# Side-chain swaps in a nanobody against RusA

The surface this nanobody covered was a patch of strands, with a helix on one side and an acidic loop on the other. It belongs to RusA, a prophage-encoded Holliday junction resolvase from Halanaerobium. Nobody measured binding here: every structure and outcome came from a prediction model.

Target: MEKFGFVVAGRPVPAQRMTQKSKWTKRARKSLQYQRDIAWLWKKASKGKKLKGDLKLSCEFYFNDKRHGDLSNLVKAVEDGLQYANAFDNDKQIKRYGKTGIFFDDEPRVVIRIEEI

Starting nanobody: QVQLVESGGGLVQAEGSLRLSCLVSGDTFYYSIAGWYRQAPGKQREFVARIDSFGTTKYADSVRGRFTISKDNSKKTLYLQMGSLQPEDTAVYYCRLAGPGTYWGQGTQVTVSS

The predicted pose of the binder on its target:
Amino acid sequence: MEKFGFVVAGRPVPAQRMTQKSKWTKRARKSLQYQRDIAWLWKKASKGKKLKGDLKLSCEFYFNDKRHGDLSNLVKAVEDGLQYANAFDNDKQIKRYGKTGIFFDDEPRVVIRIEEI
Amino acid sequence: QVQLVESGGGLVQAEGSLRLSCLVSGDTFYYSIAGWYRQAPGKQREFVARIDSFGTTKYADSVRGRFTISKDNSKKTLYLQMGSLQPEDTAVYYCRLAGPGTYWGQGTQVTVSS
């Protein structure tokens, strides 16, 4: 039963639709960098572990204003970052979401927890 | 349930030093952004310093170079070492935990006399 959690400081950045042309935009680069930051932090938190079985993912996204992206795209950015880090083989392993949503306070961040169920 | 208890405040002469501590109950300390804020009489609460779960720090410009934030995960304790204190640093200092939820301590008074 493996459980991991970490926080990514800064304003959450949603996944962007990537085409050959769109990958060069400032928005696309920001989204990819955010996913690389998630991947780096996963590797620090887990020592590079790969989770095998069925998974539960929790993502609490905190914003300091009401201007934010869609929850589904925010969750996809976390899933993409974790998959880039080889945290799991396939996002089909994610069978449940735990506490997941958009919240508001003065410290933008995402709190990520993932565990085998 | 998370509780934050500050200690280490008091009266100190200008140019003196104090070390504030914040003991955190509960299991969220490891994966939270921990920080210090302060509120002087008649002013809004302002950011002083924060440290994230990986040790990355940030400071308000007014305290950079004089204050040092640190933490001890095993003791679930956040610290603020305050040096070269000036009367303008007089305030109630609050610790804050931003992680699963947001929590504040009750504050500890720091008074710097000239």

Numbering runs sequentially along each chain, without an antibody scheme. Each design was built on and compared with the template, meaning the best binder up to that point.

## Y30R, S53G, F54Y and G101Y

With Y30R, S53G, F54Y and G101Y, predicted binding was greatly diminished. No reliable pose emerged, so the cause stayed unclear. In the template, CDR2's Phe54 had rested on target Phe6, Leu41 and Lys44, while CDR3's Gly101 made a backbone hydrogen bond to target Tyr62.

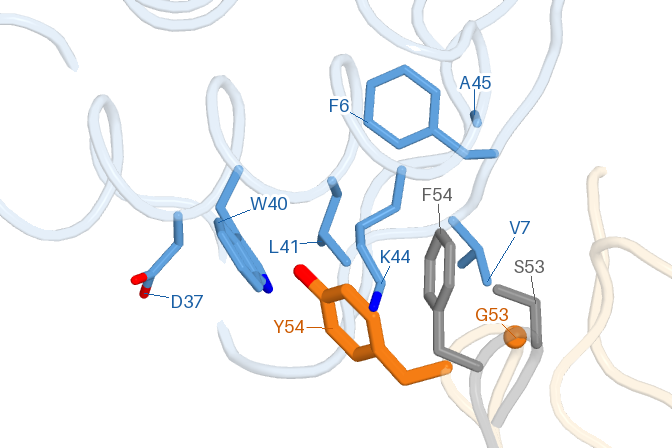
F54Y and S53G on the template's pose near target Val7 and Leu41, with old side chains gray, new ones orange and target residues blue. Only one of the repeated predictions is pictured each time, with dashes for its possible hydrogen bonds; only those that persist from model to model count as bonds in the text.

## I33V and A98L

Introducing I33V and A98L compromised predicted affinity. CDR1's Ile33 had spanned target Val7, Ala9, Glu107 and Arg109, but the shorter valine reached only Ala9. Leu98 in CDR3 kept alanine's partners, target Glu107 and Arg109, and the pose shifted. Lost packing at 33 plausibly contributed.

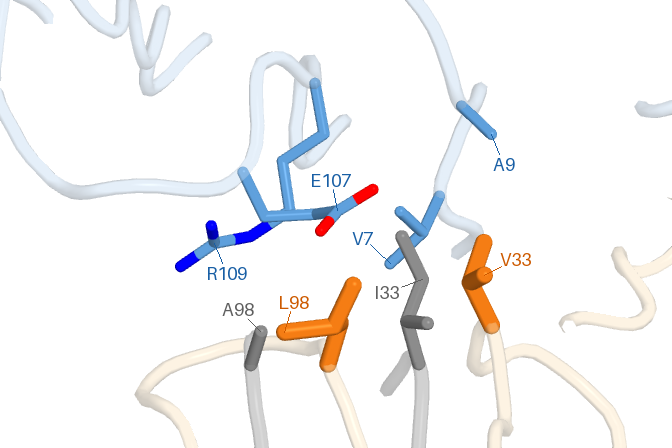
I33V and A98L beside target Val7, Ala9, Glu107 and Arg109.

## Y31L, R96S, A98E and G101L

In the Y31L, R96S, A98E, G101L design, modelled binding was far weaker than the template's. The model found no convincing pose. Serine could not replace binder Arg96's salt bridges to target Asp106 and Glu107, and Glu98 may have been repelled by that acidic loop.

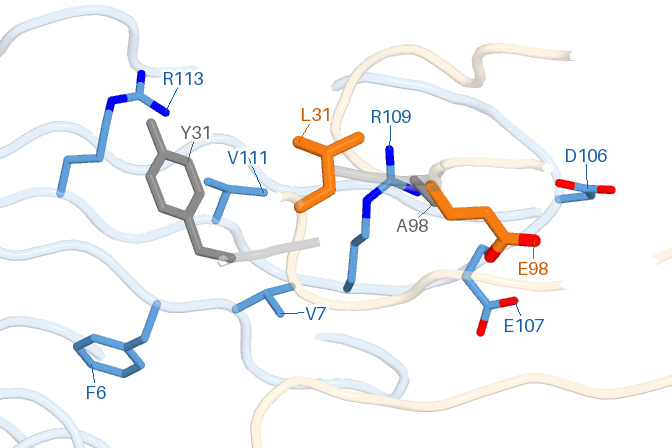
Y31L and A98E on the template's pose, with target Phe6, Glu107 and Arg109.

## Y31L and F54L

According to the prediction, Y31L with F54L bound far worse than the template. Both swaps removed aromatic rings, one lying over target Gly5 and the other against target Phe6 and the helix. Without a dependable pose, I could not separate their effects.

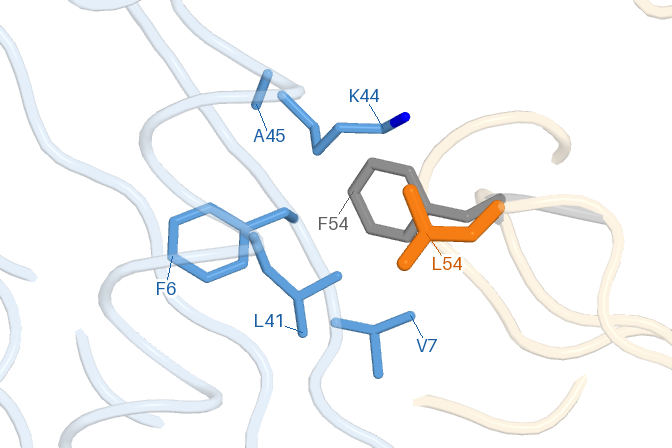
F54L on the template's pose near target Phe6, Leu41 and Lys44.

## S32F and P100A

With S32F and P100A, predicted affinity rose far above the template's. Phe32 only grazed target Val7, as serine had, and Ala100 gave up proline's packing on target Val111.

The benefit probably came from a shift in pose, which either swap could have allowed. Binder Phe29 settled onto target Gly5, Val111 and Arg113, Tyr31 moved to the target helix, and Phe54 left target Phe6 and Lys44. This design became the template.

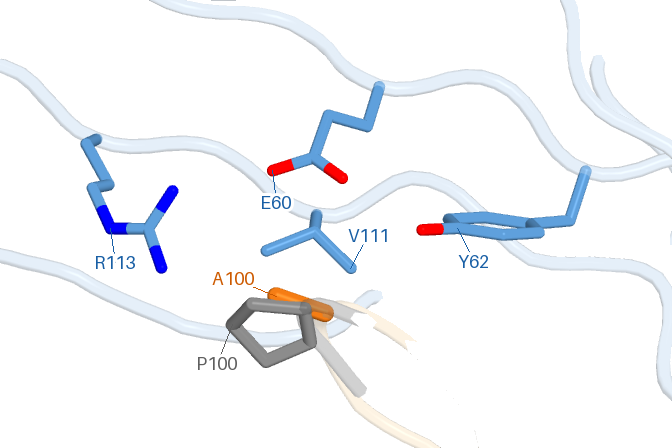
P100A beside target Glu60, Tyr62, Val111 and Arg113.

## Y31F and S53A

Y31F plus S53A gave a binder likely much looser than the template. Each swap removed a hydroxyl. Tyr31 had leaned on target Lys44 and Ala45, whereas Phe31 found no stable contact. Ala53 lost serine's hydrogen bonds to the backbone of target Val7 and Ala9, and merely brushed target Leu41.

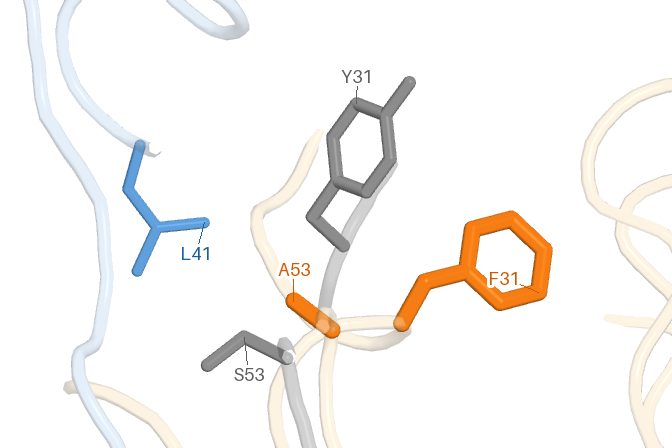
Y31F and S53A near target Leu41, with the old binder laid onto the new pose.

## F29L and I33L

Next came F29L and I33L, which sharply diminished predicted binding. Leu29 held none of the ring's contacts with target Gly5, Phe6, Val111 and Arg113. Leu33 lost target Arg109, suggesting that branching mattered as well as size.

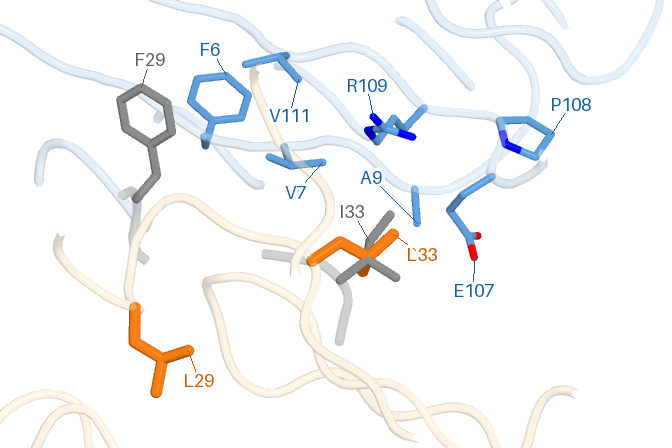
F29L and I33L with target Phe6, Val7, Arg109 and Val111.

## Y30D, S53G, F54L and G99D

Introduced together, Y30D, S53G, F54L and G99D severely compromised computed affinity. No trustworthy pose was available to explain it. Gly53 necessarily gave up serine's side-chain hydrogen bonds to the target strand and may have loosened CDR2.

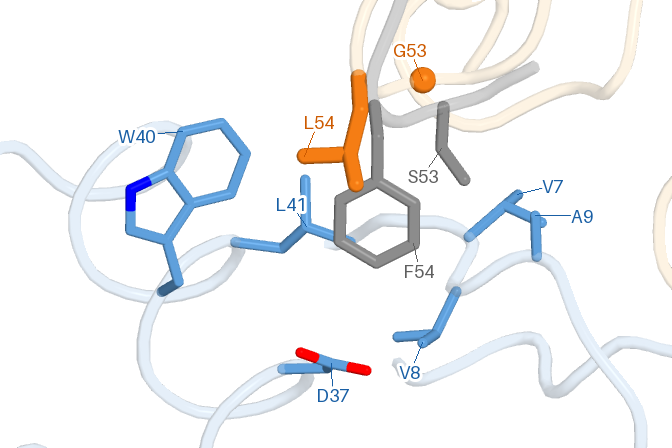
F54L and S53G on the template's pose near target Val7, Trp40 and Leu41.

## D52V, S53K, A98K and A100M

In the D52V, S53K, A98K, A100M design, predicted binding was much weaker than the template's. The pose was uncertain. Long lysines replaced small residues that had sat against target Val7 and Ala9 (position 53) and Glu107 and Arg109 (position 98), so crowding was one possibility.

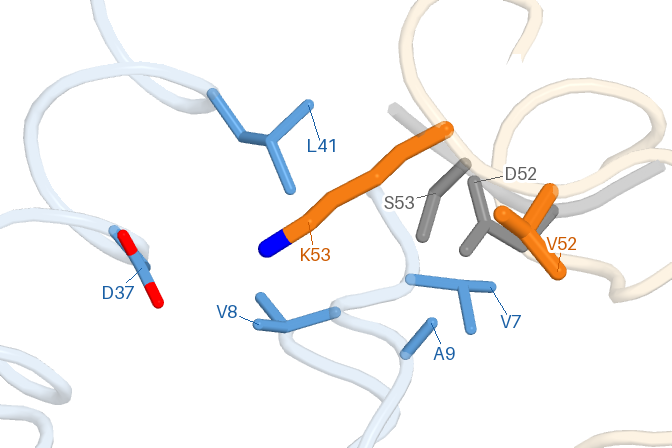
S53K and D52V on the template's pose near target Val7, Ala9 and Leu41.

## F29E and I33Y

The model had F29E with I33Y binding far worse than the template. Glu29 abandoned the ring's largely nonpolar patch and only skimmed target Lys3. Tyr33 gained a hydrogen bond to target Glu107 but lost Val7 and Arg109, apparently a poor trade.

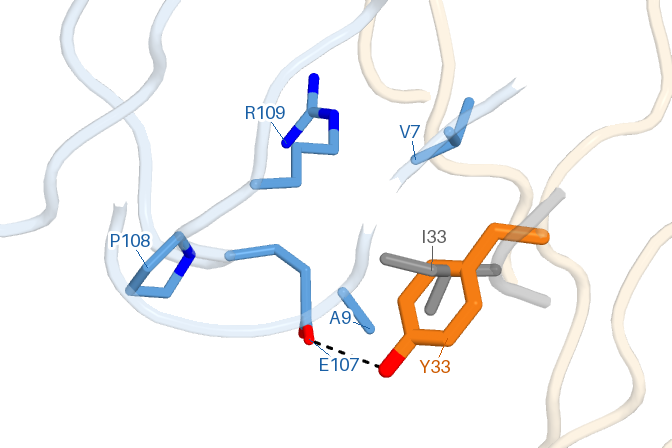
I33Y beside target Val7, Ala9, Glu107 and Arg109.

## S53A, F54N, R96Q and A100P

With S53A, F54N, R96Q and A100P, expected affinity sank far below the template's. Phe54 had covered target Val8, Ala9, Asp37, Trp40 and Leu41, but polar Asn54 kept only Trp40. Neutral Gln96 lost the salt bridges to the acidic loop, and Ala53 lost serine's hydrogen bonds. Pro100's return to target Val111 evidently did not compensate.

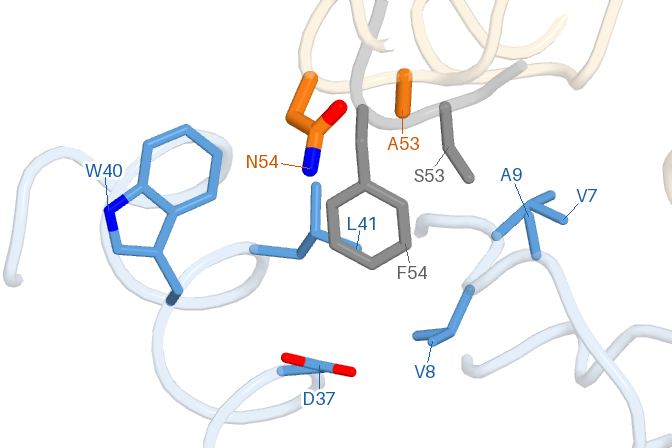
F54N and S53A near target Ala9, Trp40 and Leu41.

## Y30E, F54L, A98V and G99D

Y30E, F54L, A98V and G99D produced a binder likely tighter than the template. Leu54 still fitted the target helix at Asp37, Trp40 and Leu41. Val98 put more nonpolar surface than alanine against target Glu107 and Arg109, and Asp99 preserved the backbone hydrogen bond to Arg109. Glu30 had no lasting contact.

The contacts did not single out a cause, but F54L and G99D, both seen in a poorer design earlier, were tolerated in this company. All four swaps entered the template.

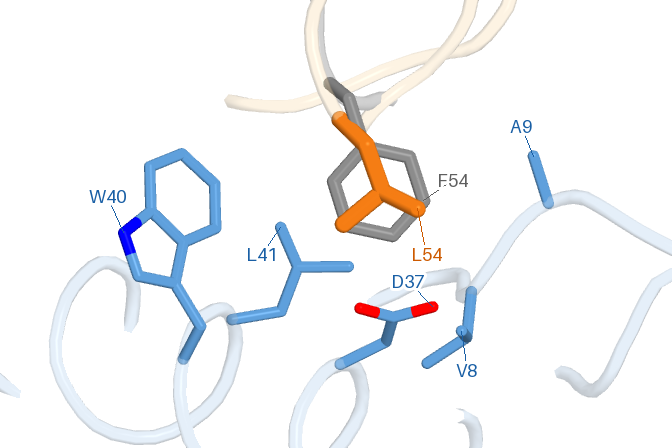
F54L against target Asp37, Trp40 and Leu41.

## F29Y, Y31D, D52H and R96N

When F29Y, Y31D, D52H and R96N were examined, predicted binding was greatly diminished. No credible pose came back. Asp31 put a charge where tyrosine had lain on target Leu41 and Lys44, and Asn96 removed the charge that paired with the acidic loop. Either could have hurt.

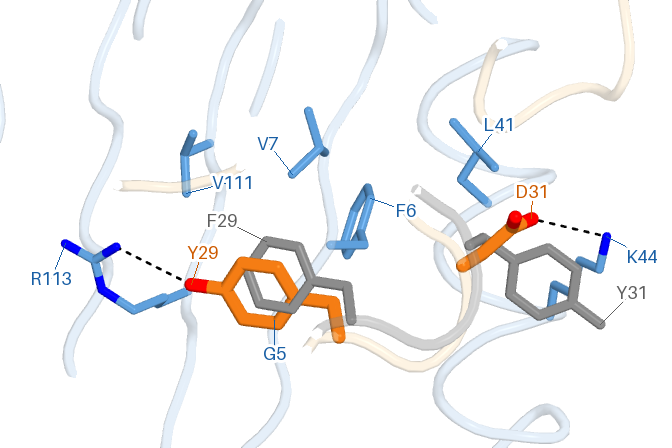
F29Y and Y31D near target Phe6, Leu41, Lys44 and Val111.

## I33Q and V98D

Introducing I33Q and V98D badly compromised predicted affinity. Gln33 kept target Val7 and Ala9 but let go of Glu107 and Arg109. Asp98 stayed in place, bringing a negative charge next to target Glu107. Those changes probably outweighed a new salt bridge from binder Asp99 to target Arg113.

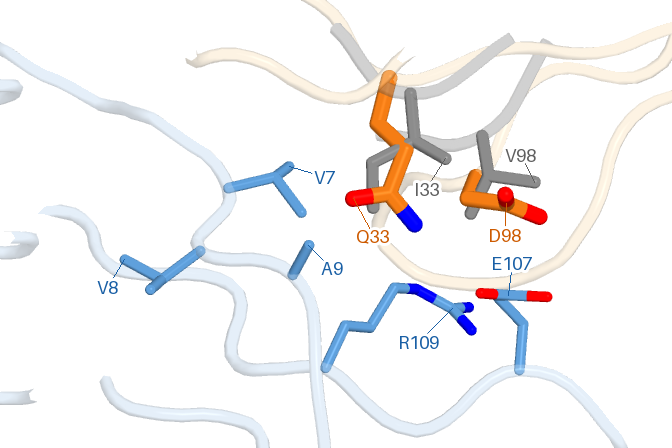
I33Q and V98D beside target Val7, Glu107 and Arg109.

## Y31W, D52E, S53M and D99E

In the Y31W, D52E, S53M, D99E design, computed binding was far weaker than the template's. Met53 retained target Leu41 but lost serine's hold on Val7 and Ala9, and Trp31 traded target Leu41 for Ala45. Both glutamates kept their predecessors' contacts. Every swap added bulk, which may have disturbed the fit.

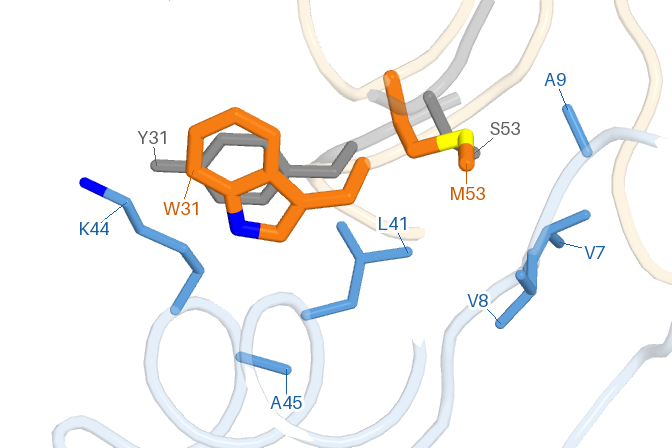
S53M and Y31W near target Val7, Leu41 and Ala45.

## F29Y, Y31W, V98D and A100R

According to the prediction, F29Y, Y31W, V98D and A100R together bound much worse than the template. Tyr29 lost target Val7 and Val111, Asp98 again faced the like charge of target Glu107, and Arg100 made only glancing contacts. Trp31 gained a backbone hydrogen bond with target Val7, seemingly too little to offset this.

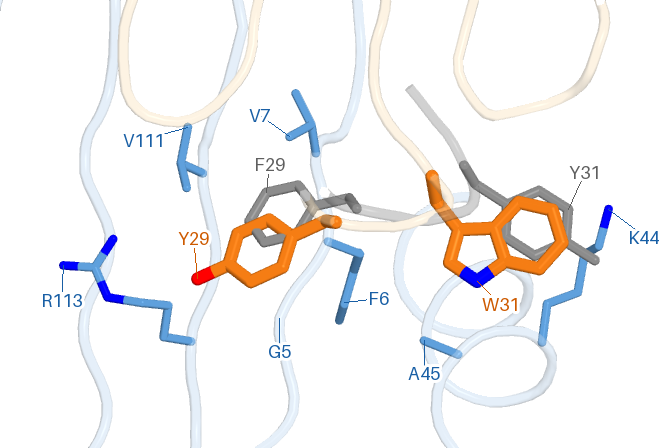
F29Y and Y31W near target Phe6, Val7, Lys44 and Val111.

## R50N, S53I, L54W and V98Q

With R50N, S53I, L54W and V98Q, predicted affinity fell far below the template's. The model settled on no clear pose. Asn50 could not maintain CDR2's salt bridge to target Glu107, and the larger Ile53 and Trp54 may have crowded the target helix.

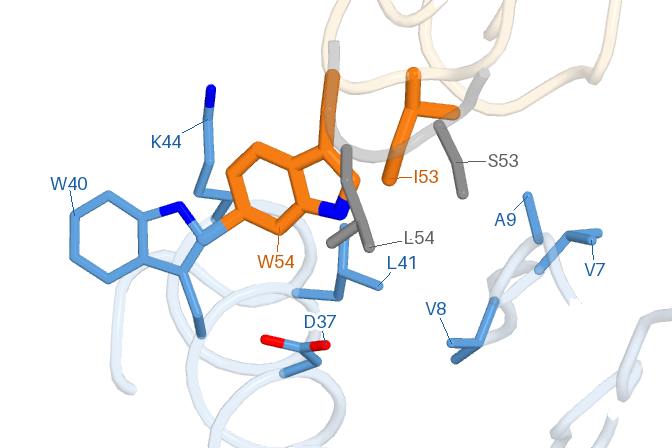
S53I and L54W on the template's pose near target Val7, Trp40 and Leu41.

## Y31F, F32V, S53A and K58R

Y31F, F32V, S53A and K58R gave a binder likely tighter than the template. Phe31 nestled against target Phe6, Lys44 and Ala45 and made a backbone-to-backbone hydrogen bond with Val7. Val32 pressed on target Val7, which phenylalanine had only grazed. Ala53 gave up serine's hydrogen bonds but kept target Leu41, while position 58 stayed off the interface. Binder Ala100 gained a backbone hydrogen bond to target Tyr62, and Phe29 withdrew from target Gly5, Phe6 and Val7.

Y31F and S53A had fared poorly on an earlier template, so context mattered. Val32, whose branching suits strands, may have helped CDR1 lie along the target, though it was never tested alone. These swaps were kept.

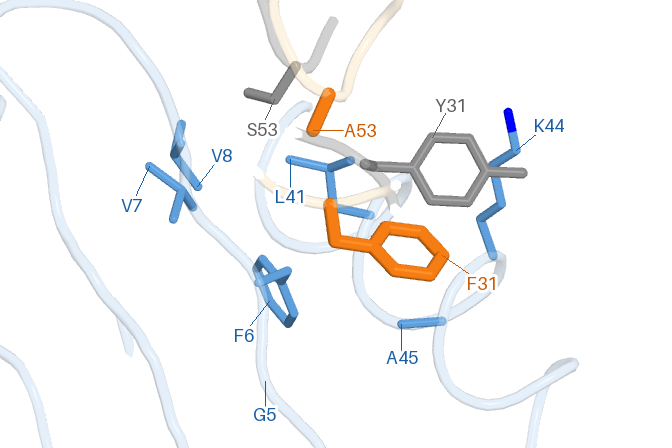
Y31F and S53A beside target Phe6, Val7, Leu41 and Lys44.

## What this surface asks of a binder

That last design was the overall best, with a confidently modelled interface and predicted binding far better than the start's.

Final nanobody: QVQLVESGGGLVQAEGSLRLSCLVSGDTFEFVIAGWYRQAPGKQREFVARIDALGTTRYADSVRGRFTISKDNSKKTLYLQMGSLQPEDTAVYYCRLVDAGTYWGQGTQVTVSS

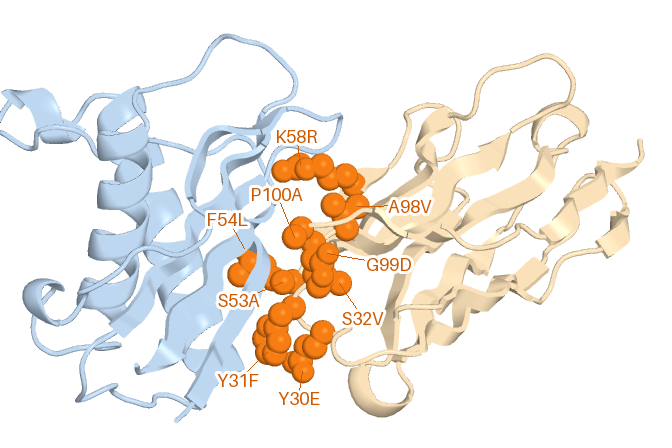
The final complex, with the target pale blue, the binder pale orange and side chains differing from the start as orange spheres.

The predictions favored a nonpolar core over target Phe6, Val7, Ala9 and the helix: an aromatic ring at binder position 31, valine at 32, isoleucine at 33, a small residue at 53 and a hydrophobe such as leucine at 54. Around it, they favored Arg50 and Arg96 facing the target's acidic loop, compact Val98 against target Glu107 and Arg109, and backbone hydrogen bonds from 99 and 100 to target Arg109 and Tyr62. In the final model, binder Glu30 also formed a salt bridge with target Lys44.

They disfavored designs that replaced Phe29 or Ile33, enlarged 53, put an acid at 98 or neutralized either arginine. Since swaps always came in groups, these preferences are inferences and may depend on the neighboring residues.